The target is a VOC domain-containing protein from Mycobacteriales.

Target sequence: MTTGTMTGLHHVSFTVSDLPRSVAFYGSLGFAHERTIVVADAAGIGGRLRCAFMAAPGVRLELREYGVSGEQRAPEEHDVGSAHIALQVDDIRAWHRRLSAEGVRFLSPPLHSDTAAAMWVFLLDPDGLPVELVEPDTAGAPSGKAQGMDTVRDI

Starting binder sequence: GFEEAFERILRAVGDDSPEARRVIREIIRLIEEIAEKGEGSPATLFRVLALMLRHSDNEAEKMRALRAFRDGLRELLRRS

Modelled complex:
Amino acid sequence: MTTGTMTGLHHVSFTVSDLPRSVAFYGSLGFAHERTIVVADAAGIGGRLRCAFMAAPGVRLELREYGVSGEQRAPEEHDVGSAHIALQVDDIRAWHRRLSAEGVRFLSPPLHSDTAAAMWVFLLDPDGLPVELVEPDTAGAPSGKAQGMDTVRDI
Amino acid sequence: GFEEAFERILRAVGDDSPEARRVIREIIRLIEEIAEKGEGSPATLFRVLALMLRHSDNEAEKMRALRAFRDGLRELLRRS
Repeated sequence: MTTGTMTGLHHVSFTVSDLPRSVAFYGSLGFAHERTIVVADAAGIGGRLRCAFMAAPGVRLELREYGVSGEQRAPEEHDVGSAHIALQVDDIRAWHRRLSAEGVRFLSPPLHSDTAAAMWVFLLDPDGLPVELVEPDTAGAPSGKAQGMDTVRDI
Repeated sequence: GFEEAFERILRAVGDDSPEARRVIREIIRLIEEIAEKGEGSPATLFRVLALMLRHSDNEAEKMRALRAFRDGLRELLRRS
């Protein structure tokens, strides 16, 4: 007999305020639009739900736009349920330059973390949700820290 | 309030220098101005700063992140 196993991440889902705008934005991050569907009377909250499905290597997005929009309530950093996605890229400085030229909001240039052995940067999606880009240090690069000696601080 | 945000950021940075205090005060003022212009919410902007500081390993890196964030806020206001 075989036992069921987790075989991968299927998707991450976000509620967005303007579906065409968010589809264009995540397209600029390399996600390819696969399809959009419409669901009437979704979850009994009134109005239609539109869902766009987008794909990139190893991850899919489900972007949801409801006909009756709730208000955006950004969690504080320490609130339970606070989360973001991080996308691995191969040349974070080139990504930062291109996306900045396209008008994507960055609040810093890429910065390095020795503990994570990576370059990182945060950007904001059209609804103000943070998205992280990460470029791991190359294989064989010198490490200044043992990975098992991390402090209790997170990165 | 202002005092709570200031003290939280100062503790996260861990550098109680006059420069750190000046940059933090400027950040809070810039966030207020951005919010008054409708260009962003304080909660979102403070969350991004907190995430940047948690990605920084030591006081020097945290100060670099803090300055970079301030400069990013200045640029956001200039373009608005």

All structures and outcomes here are computed predictions, and none has been tested by experiment.

## Step 1: Positions 43, 47, 51 and 52

With A43F, R47N, L51T and M52L, all in helix 3, the binder scores far below the starting design, our first template. In the template, A43 grazes target A74 and R47 hydrogen-bonds to the backbone of target A83, while L51 covers the target's F122 and P130 and M52 its S108 and W120. The variant has no reliable pose. Shortening R47 and L51 may strip away packing, but no single mutation can be blamed.

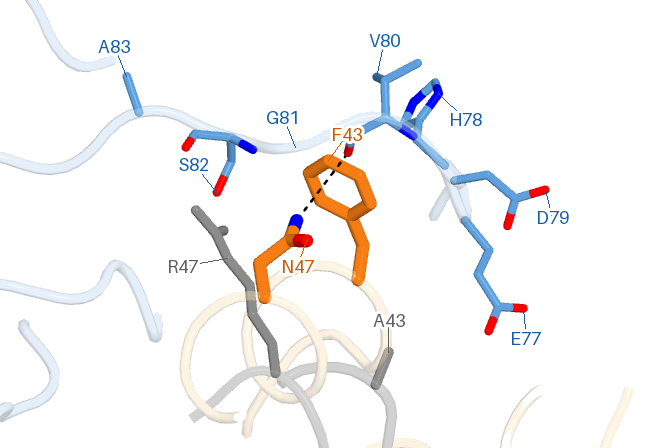
R47N and A43F near target E77, S82 and A83, with old side chains gray, new ones orange and target residues blue. Each close-up shows one of several predicted models, with close polar atoms joined by dashes; only those that persist from model to model count as bonds in the text.

## Step 2: Positions 54 and 57

R54L and D57P score level with the template, which stays. R54 in helix 3 gives up its salt bridge to target E77, and proline in the following loop cannot keep D57's hydrogen bonds to target S113, D114 and T115. New packing elsewhere, including binder L45 on target L107, may compensate.

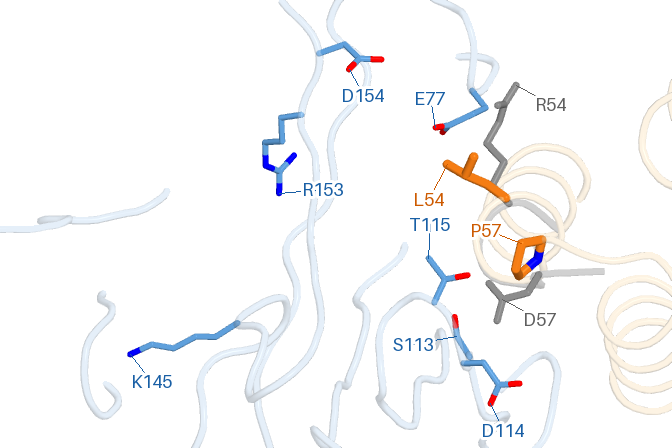
D57P and R54L beside target E77, S113, D114 and T115.

## Step 3: Positions 69 and 76

The helix 4 pair F69R and L76W scores below the template. F69 originally rests on target L107, and L76 brushes target R105. The variant cannot be placed with confidence, but a charged arginine is plausibly a poor substitute for an aromatic ring against leucine.

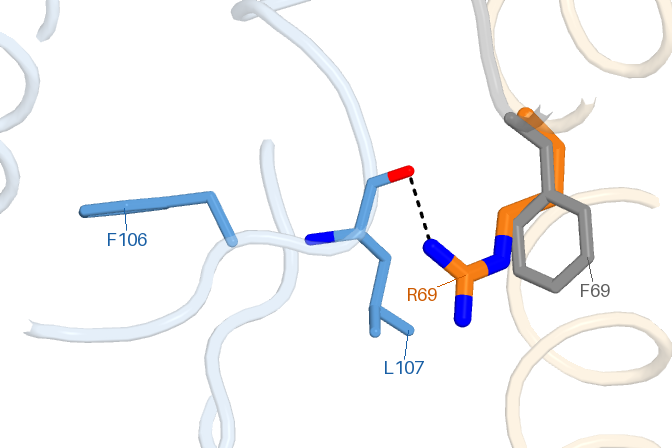
F69R next to target F106 and L107.

## Step 4: Positions 47 and 57

Combining R47Y with D57K leaves the score about where it was, and neither is kept. Tyrosine only skims target S82 and H84, losing arginine's backbone hydrogen bond, while K57 trades its predecessor's hydrogen bonds for packing on target D114. Gains elsewhere, such as binder M52 reaching target F122, may offset these losses.

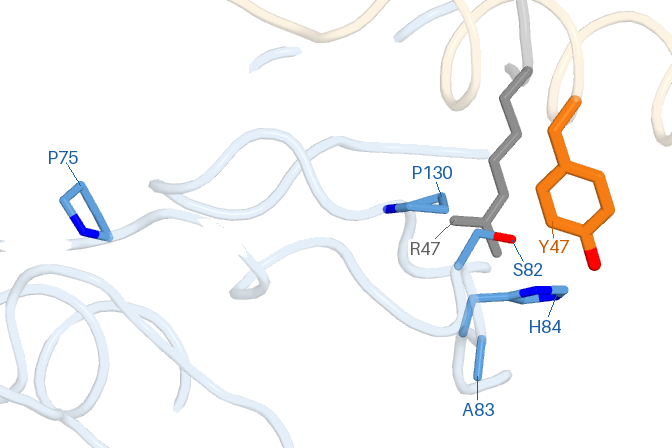
R47Y among target P75, S82, A83, H84 and P130.

## Step 5: Positions 42, 44, 63 and 64

P42A, T44S, M63L and R64E together score on a par with the template and are set aside. Of these positions, only 44 in helix 3 steadily touches the target. Threonine packs on target L124 and G128, whereas serine leaves L124 and hydrogen-bonds to the G128 backbone, apparently an even exchange.

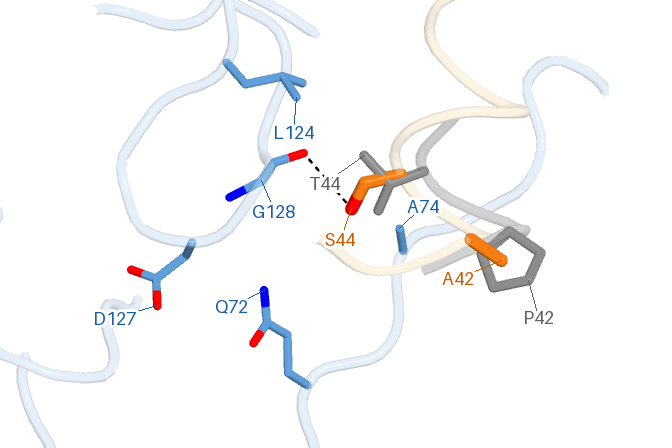
T44S and P42A near target A74, L124 and G128.

## Step 6: Positions 45 and 52

A variant carrying L45A and M52L in helix 3 scores far below the template. L45 has only a glancing contact with target L107, while M52 lies against target S108 and W120. As in step 1, which shares M52L, no convincing pose emerges. Branched leucine may fit less well than flexible methionine, although it is never tested alone.

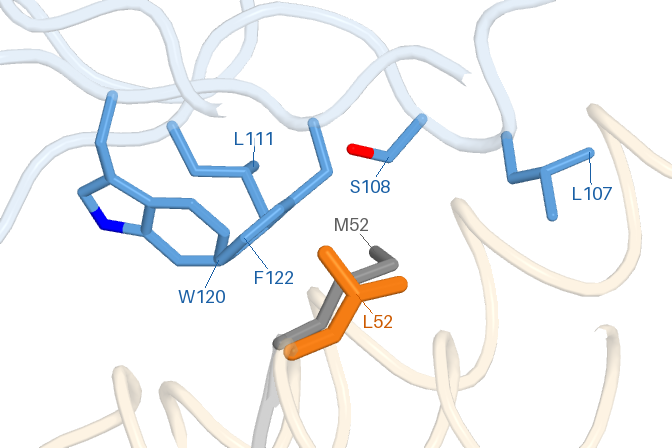
M52L facing target L107, S108, W120 and F122.

## Step 7: Positions 40 and 44

G40Y with T44S scores above the template and replaces it. G40, in the loop before helix 3, has no steady contact, but tyrosine packs on target L124 and G128 and hydrogen-bonds to target R105. Neighboring binder E39 gains a salt bridge to R105, and S44 again bonds to the G128 backbone. Since T44S brought no gain in step 5, the tyrosine probably accounts for the improvement, covering surface that glycine cannot reach.

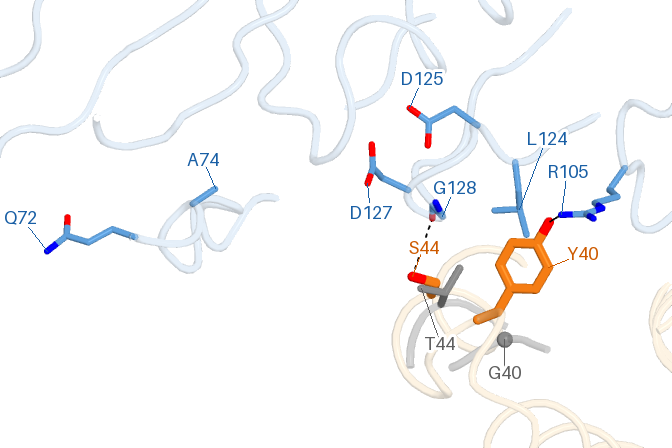
T44S and G40Y beside target R105, L124 and G128.

## Step 8: Positions 61 and 68

Adding E61Y and A68S to helix 4 gives a score far below the new template. E61 sits near the like charge of target D114, and A68 packs on target S108. Removing a repulsion sounds helpful, yet the modelled binding mode becomes uncertain. Tyrosine may be too bulky, or serine may suit the helix and its packing less well than alanine.

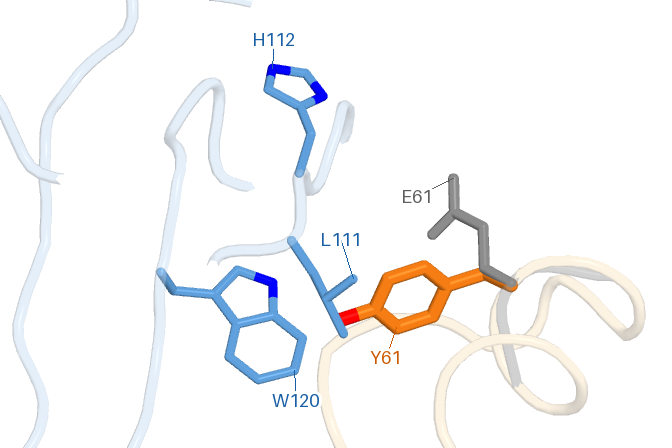
E61Y, laid onto the earlier design's pose, near target L111, H112 and W120.

## Step 9: Positions 44, 47, 69 and 79

The set S44Y, R47H, F69W and R79H scores far below the template. In helix 3, S44 and R47 normally bond to the target backbone at G128 and A83. In helix 4, F69 covers target L107 and R79 grazes target G103. Larger rings at 44 and 69 could crowd the interface, but with no trustworthy pose this remains a guess.

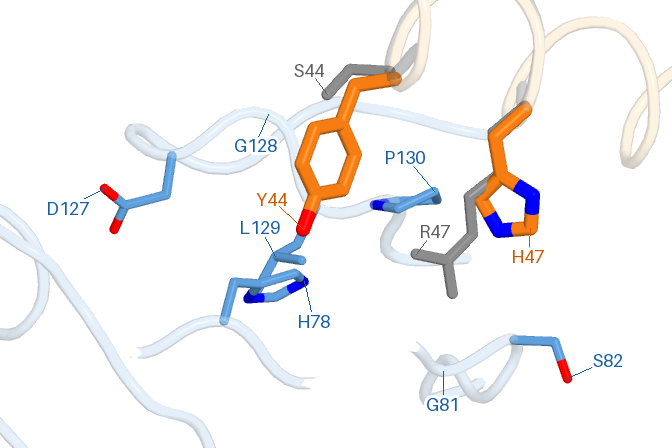
R47H and S44Y, laid onto the earlier design's pose, near target S82, G128 and P130.

## Step 10: Positions 48 and 72

V48T and G72A score far above the template, and both are carried forward. In helix 3, V48 contacts target L107, L124 and P130; the similarly shaped threonine keeps the leucines and exchanges P130 for F122. In helix 4, alanine turns glycine's faint contact with L107 into real packing. Binder M52 also gains contact with L107 and F122.

The pair seems to seat both helices more snugly on this hydrophobic patch, and alanine generally stabilizes a helix relative to glycine. Their separate contributions are unknown.

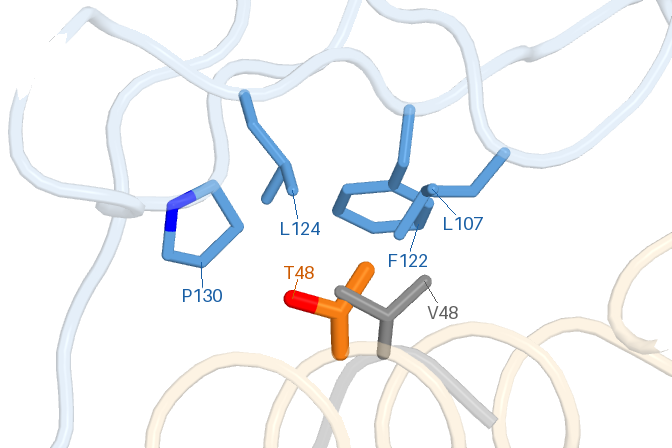
V48T against target L107, F122, L124 and P130.

## Step 11: Positions 39 and 45

After E39L and L45H, the design scores below the template. Leucine at loop position 39 cannot keep the salt bridge with target R105, and the one between binder R8 and target E76 also disappears. Histidine in helix 3 brushes target L124, just as L45 does. Lost charge pairing is a likely cause, though the histidine could contribute.

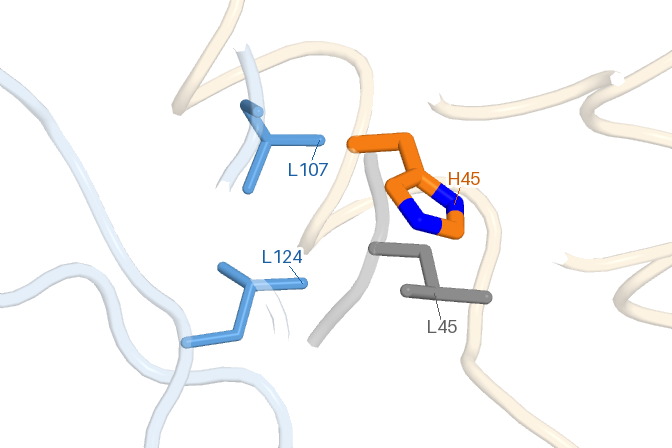
L45H near target L107 and L124.

## Step 12: Positions 28, 55, 61 and 67

Together, I28V, H55K, E61D and R67K score above the template and become the new one. Like histidine, K55 in helix 3 packs on target W120 and F122, but it turns a hydrogen bond with target E132 into a salt bridge. Lysine suits such a site, offering a hydrocarbon stem for the rings and a charged tip for the acid.

In helix 4, the shorter D61 no longer sits close to acidic target D114, while positions 28 and 67 make no steady target contact. Either electrostatic change could explain the gain.

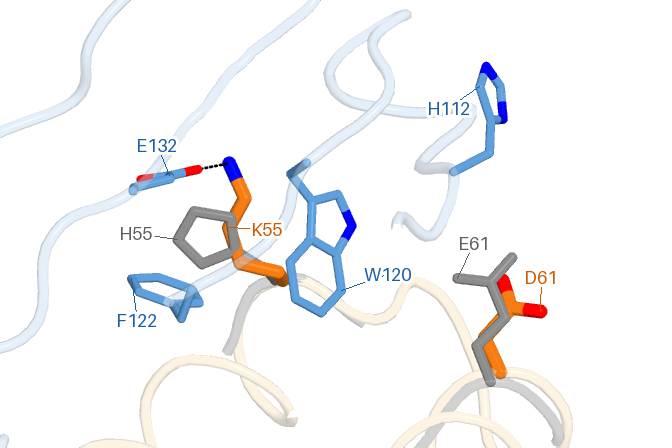
H55K and E61D near target H112, W120, F122 and E132.

## Step 13: Positions 32 and 64

E32R and R64K score much the same as the template, so it stands. Position 32 in helix 2 has no lasting target contact with either residue. K64 in helix 4 picks up packing on target L111 that arginine lacks, but an extra contact need not improve a design.

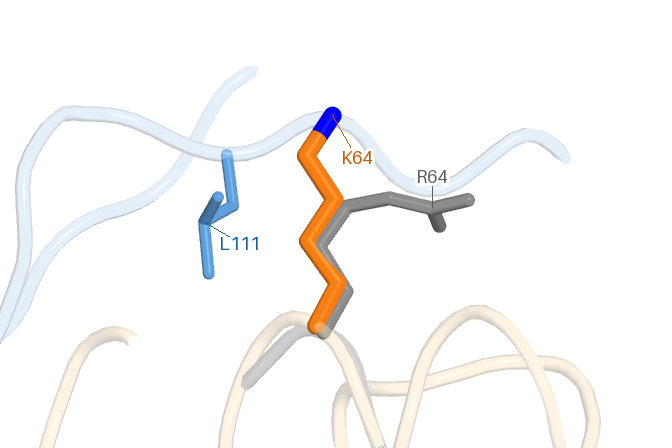
R64K beside target L111.

## Step 14: Positions 39, 50, 54 and 56

Introducing E39N, A50E, R54Y and S56R sends the score far below the template's, and no dependable pose is found. The template pairs E39 with target R105, sets A50 and R54 of helix 3 against target E77, and lets loop residue S56 graze target W120. Losing R54's salt bridge is tolerated in step 2, so placing an acid beside E77 and removing E39's charge are stronger suspects.

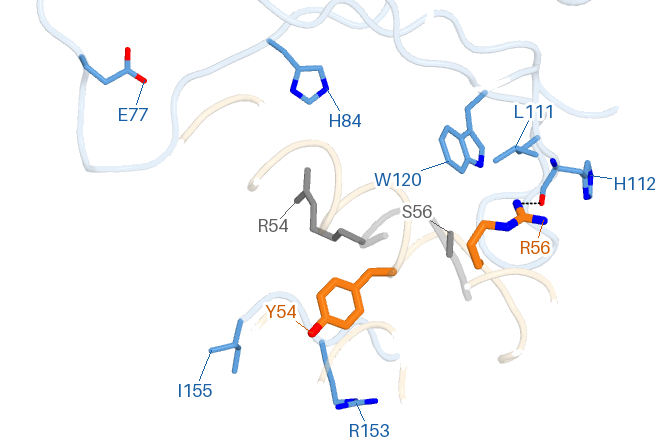
S56R and R54Y near target E77, H84 and W120.

## Step 15: Positions 47 and 51

R47L and L51N, both in helix 3, score far below the template. R47 spans target P75, E77 and P130 and hydrogen-bonds to S82 and A83, whereas leucine only packs on S82. L51 touches target E77, H84, F122 and P130, but polar asparagine retains just F122. Binder A43 and A50 lose their packing too, suggesting that this stretch of helix sits less closely.

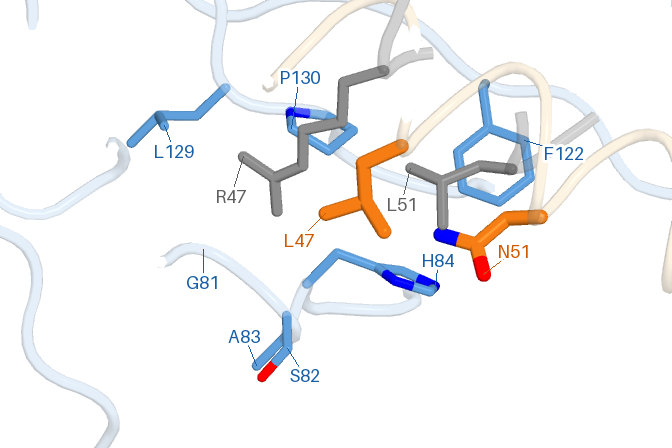
R47L and L51N among target S82, A83, H84, F122 and P130.

## Step 16: Positions 52 and 79

With M52W and R79E, the binder scores far below the template and its placement is uncertain. M52 in helix 3 nestles among target L107, W120 and F122, while R79 in helix 4 only skims target R105. Rigid tryptophan may not fit the space methionine occupies, which would agree with the M52L results.

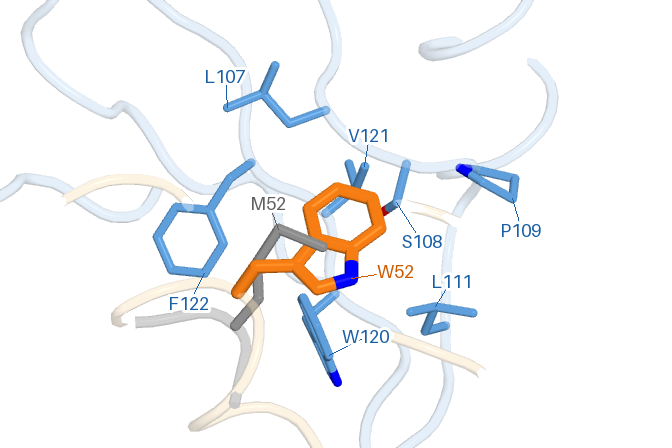
M52W, laid onto the earlier design's pose, among target L107, W120 and F122.

## Step 17: Positions 43, 47, 51 and 65

A43V, R47E, L51I and A65S score far below the template. The small A43 and A65 lie by target A74 and L111, and R47 and L51 both reach target E77 and P130. No clear pose results. Glutamate may be repelled by E77, and beta-branched valine and isoleucine may disturb the fit of helix 3.

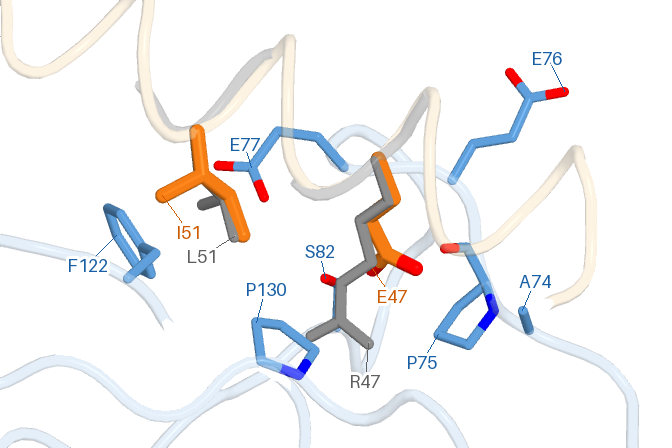
R47E and L51I, laid onto the earlier design's pose, near target P75, E77, F122 and P130.

## What the target asks of a binder

The best design is the template from step 12, which scores far above the start and has a confidently predicted interface. It carries I28V, G40Y, T44S, V48T, H55K, E61D, R67K and G72A.

Final sequence: GFEEAFERILRAVGDDSPEARRVIREIVRLIEEIAEKGEYSPASLFRTLALMLRKSDNEADKMRALKAFRDALRELLRRS

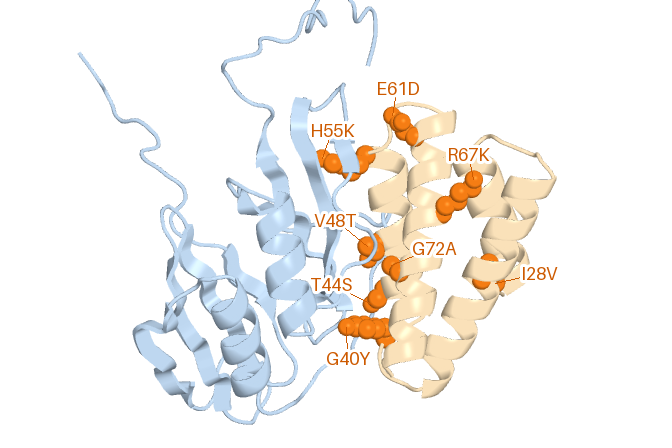
The final complex, with the target pale blue, the binder pale orange and side chains that differ from the start as orange spheres.

The predictions favor close packing of helices 3 and 4 on the target's L107, W120, F122 and P130. On the binder, this means compact T48, leucine at 51, flexible methionine at 52, phenylalanine at 69 and alanine at 68 and 72. Tyrosine at 40 and a small hydroxyl side chain at 44 extend the interface over target L124 and G128.

Around this patch, the models favor complementary charges, with binder E39 facing target R105 and binder K55 reaching target E132. Binder R47 combines packing with hydrogen bonds to target S82 and A83, and tyrosine is its only replacement seen without a drop in score. Positions 54 and 57 appear more forgiving.

Although mutations made in groups leave individual causes uncertain, the predictions argue against acids facing target E77, polar or charged replacements for binder L51 and F69, any tested substitute for M52, and extra bulk at binder positions 43 and 44.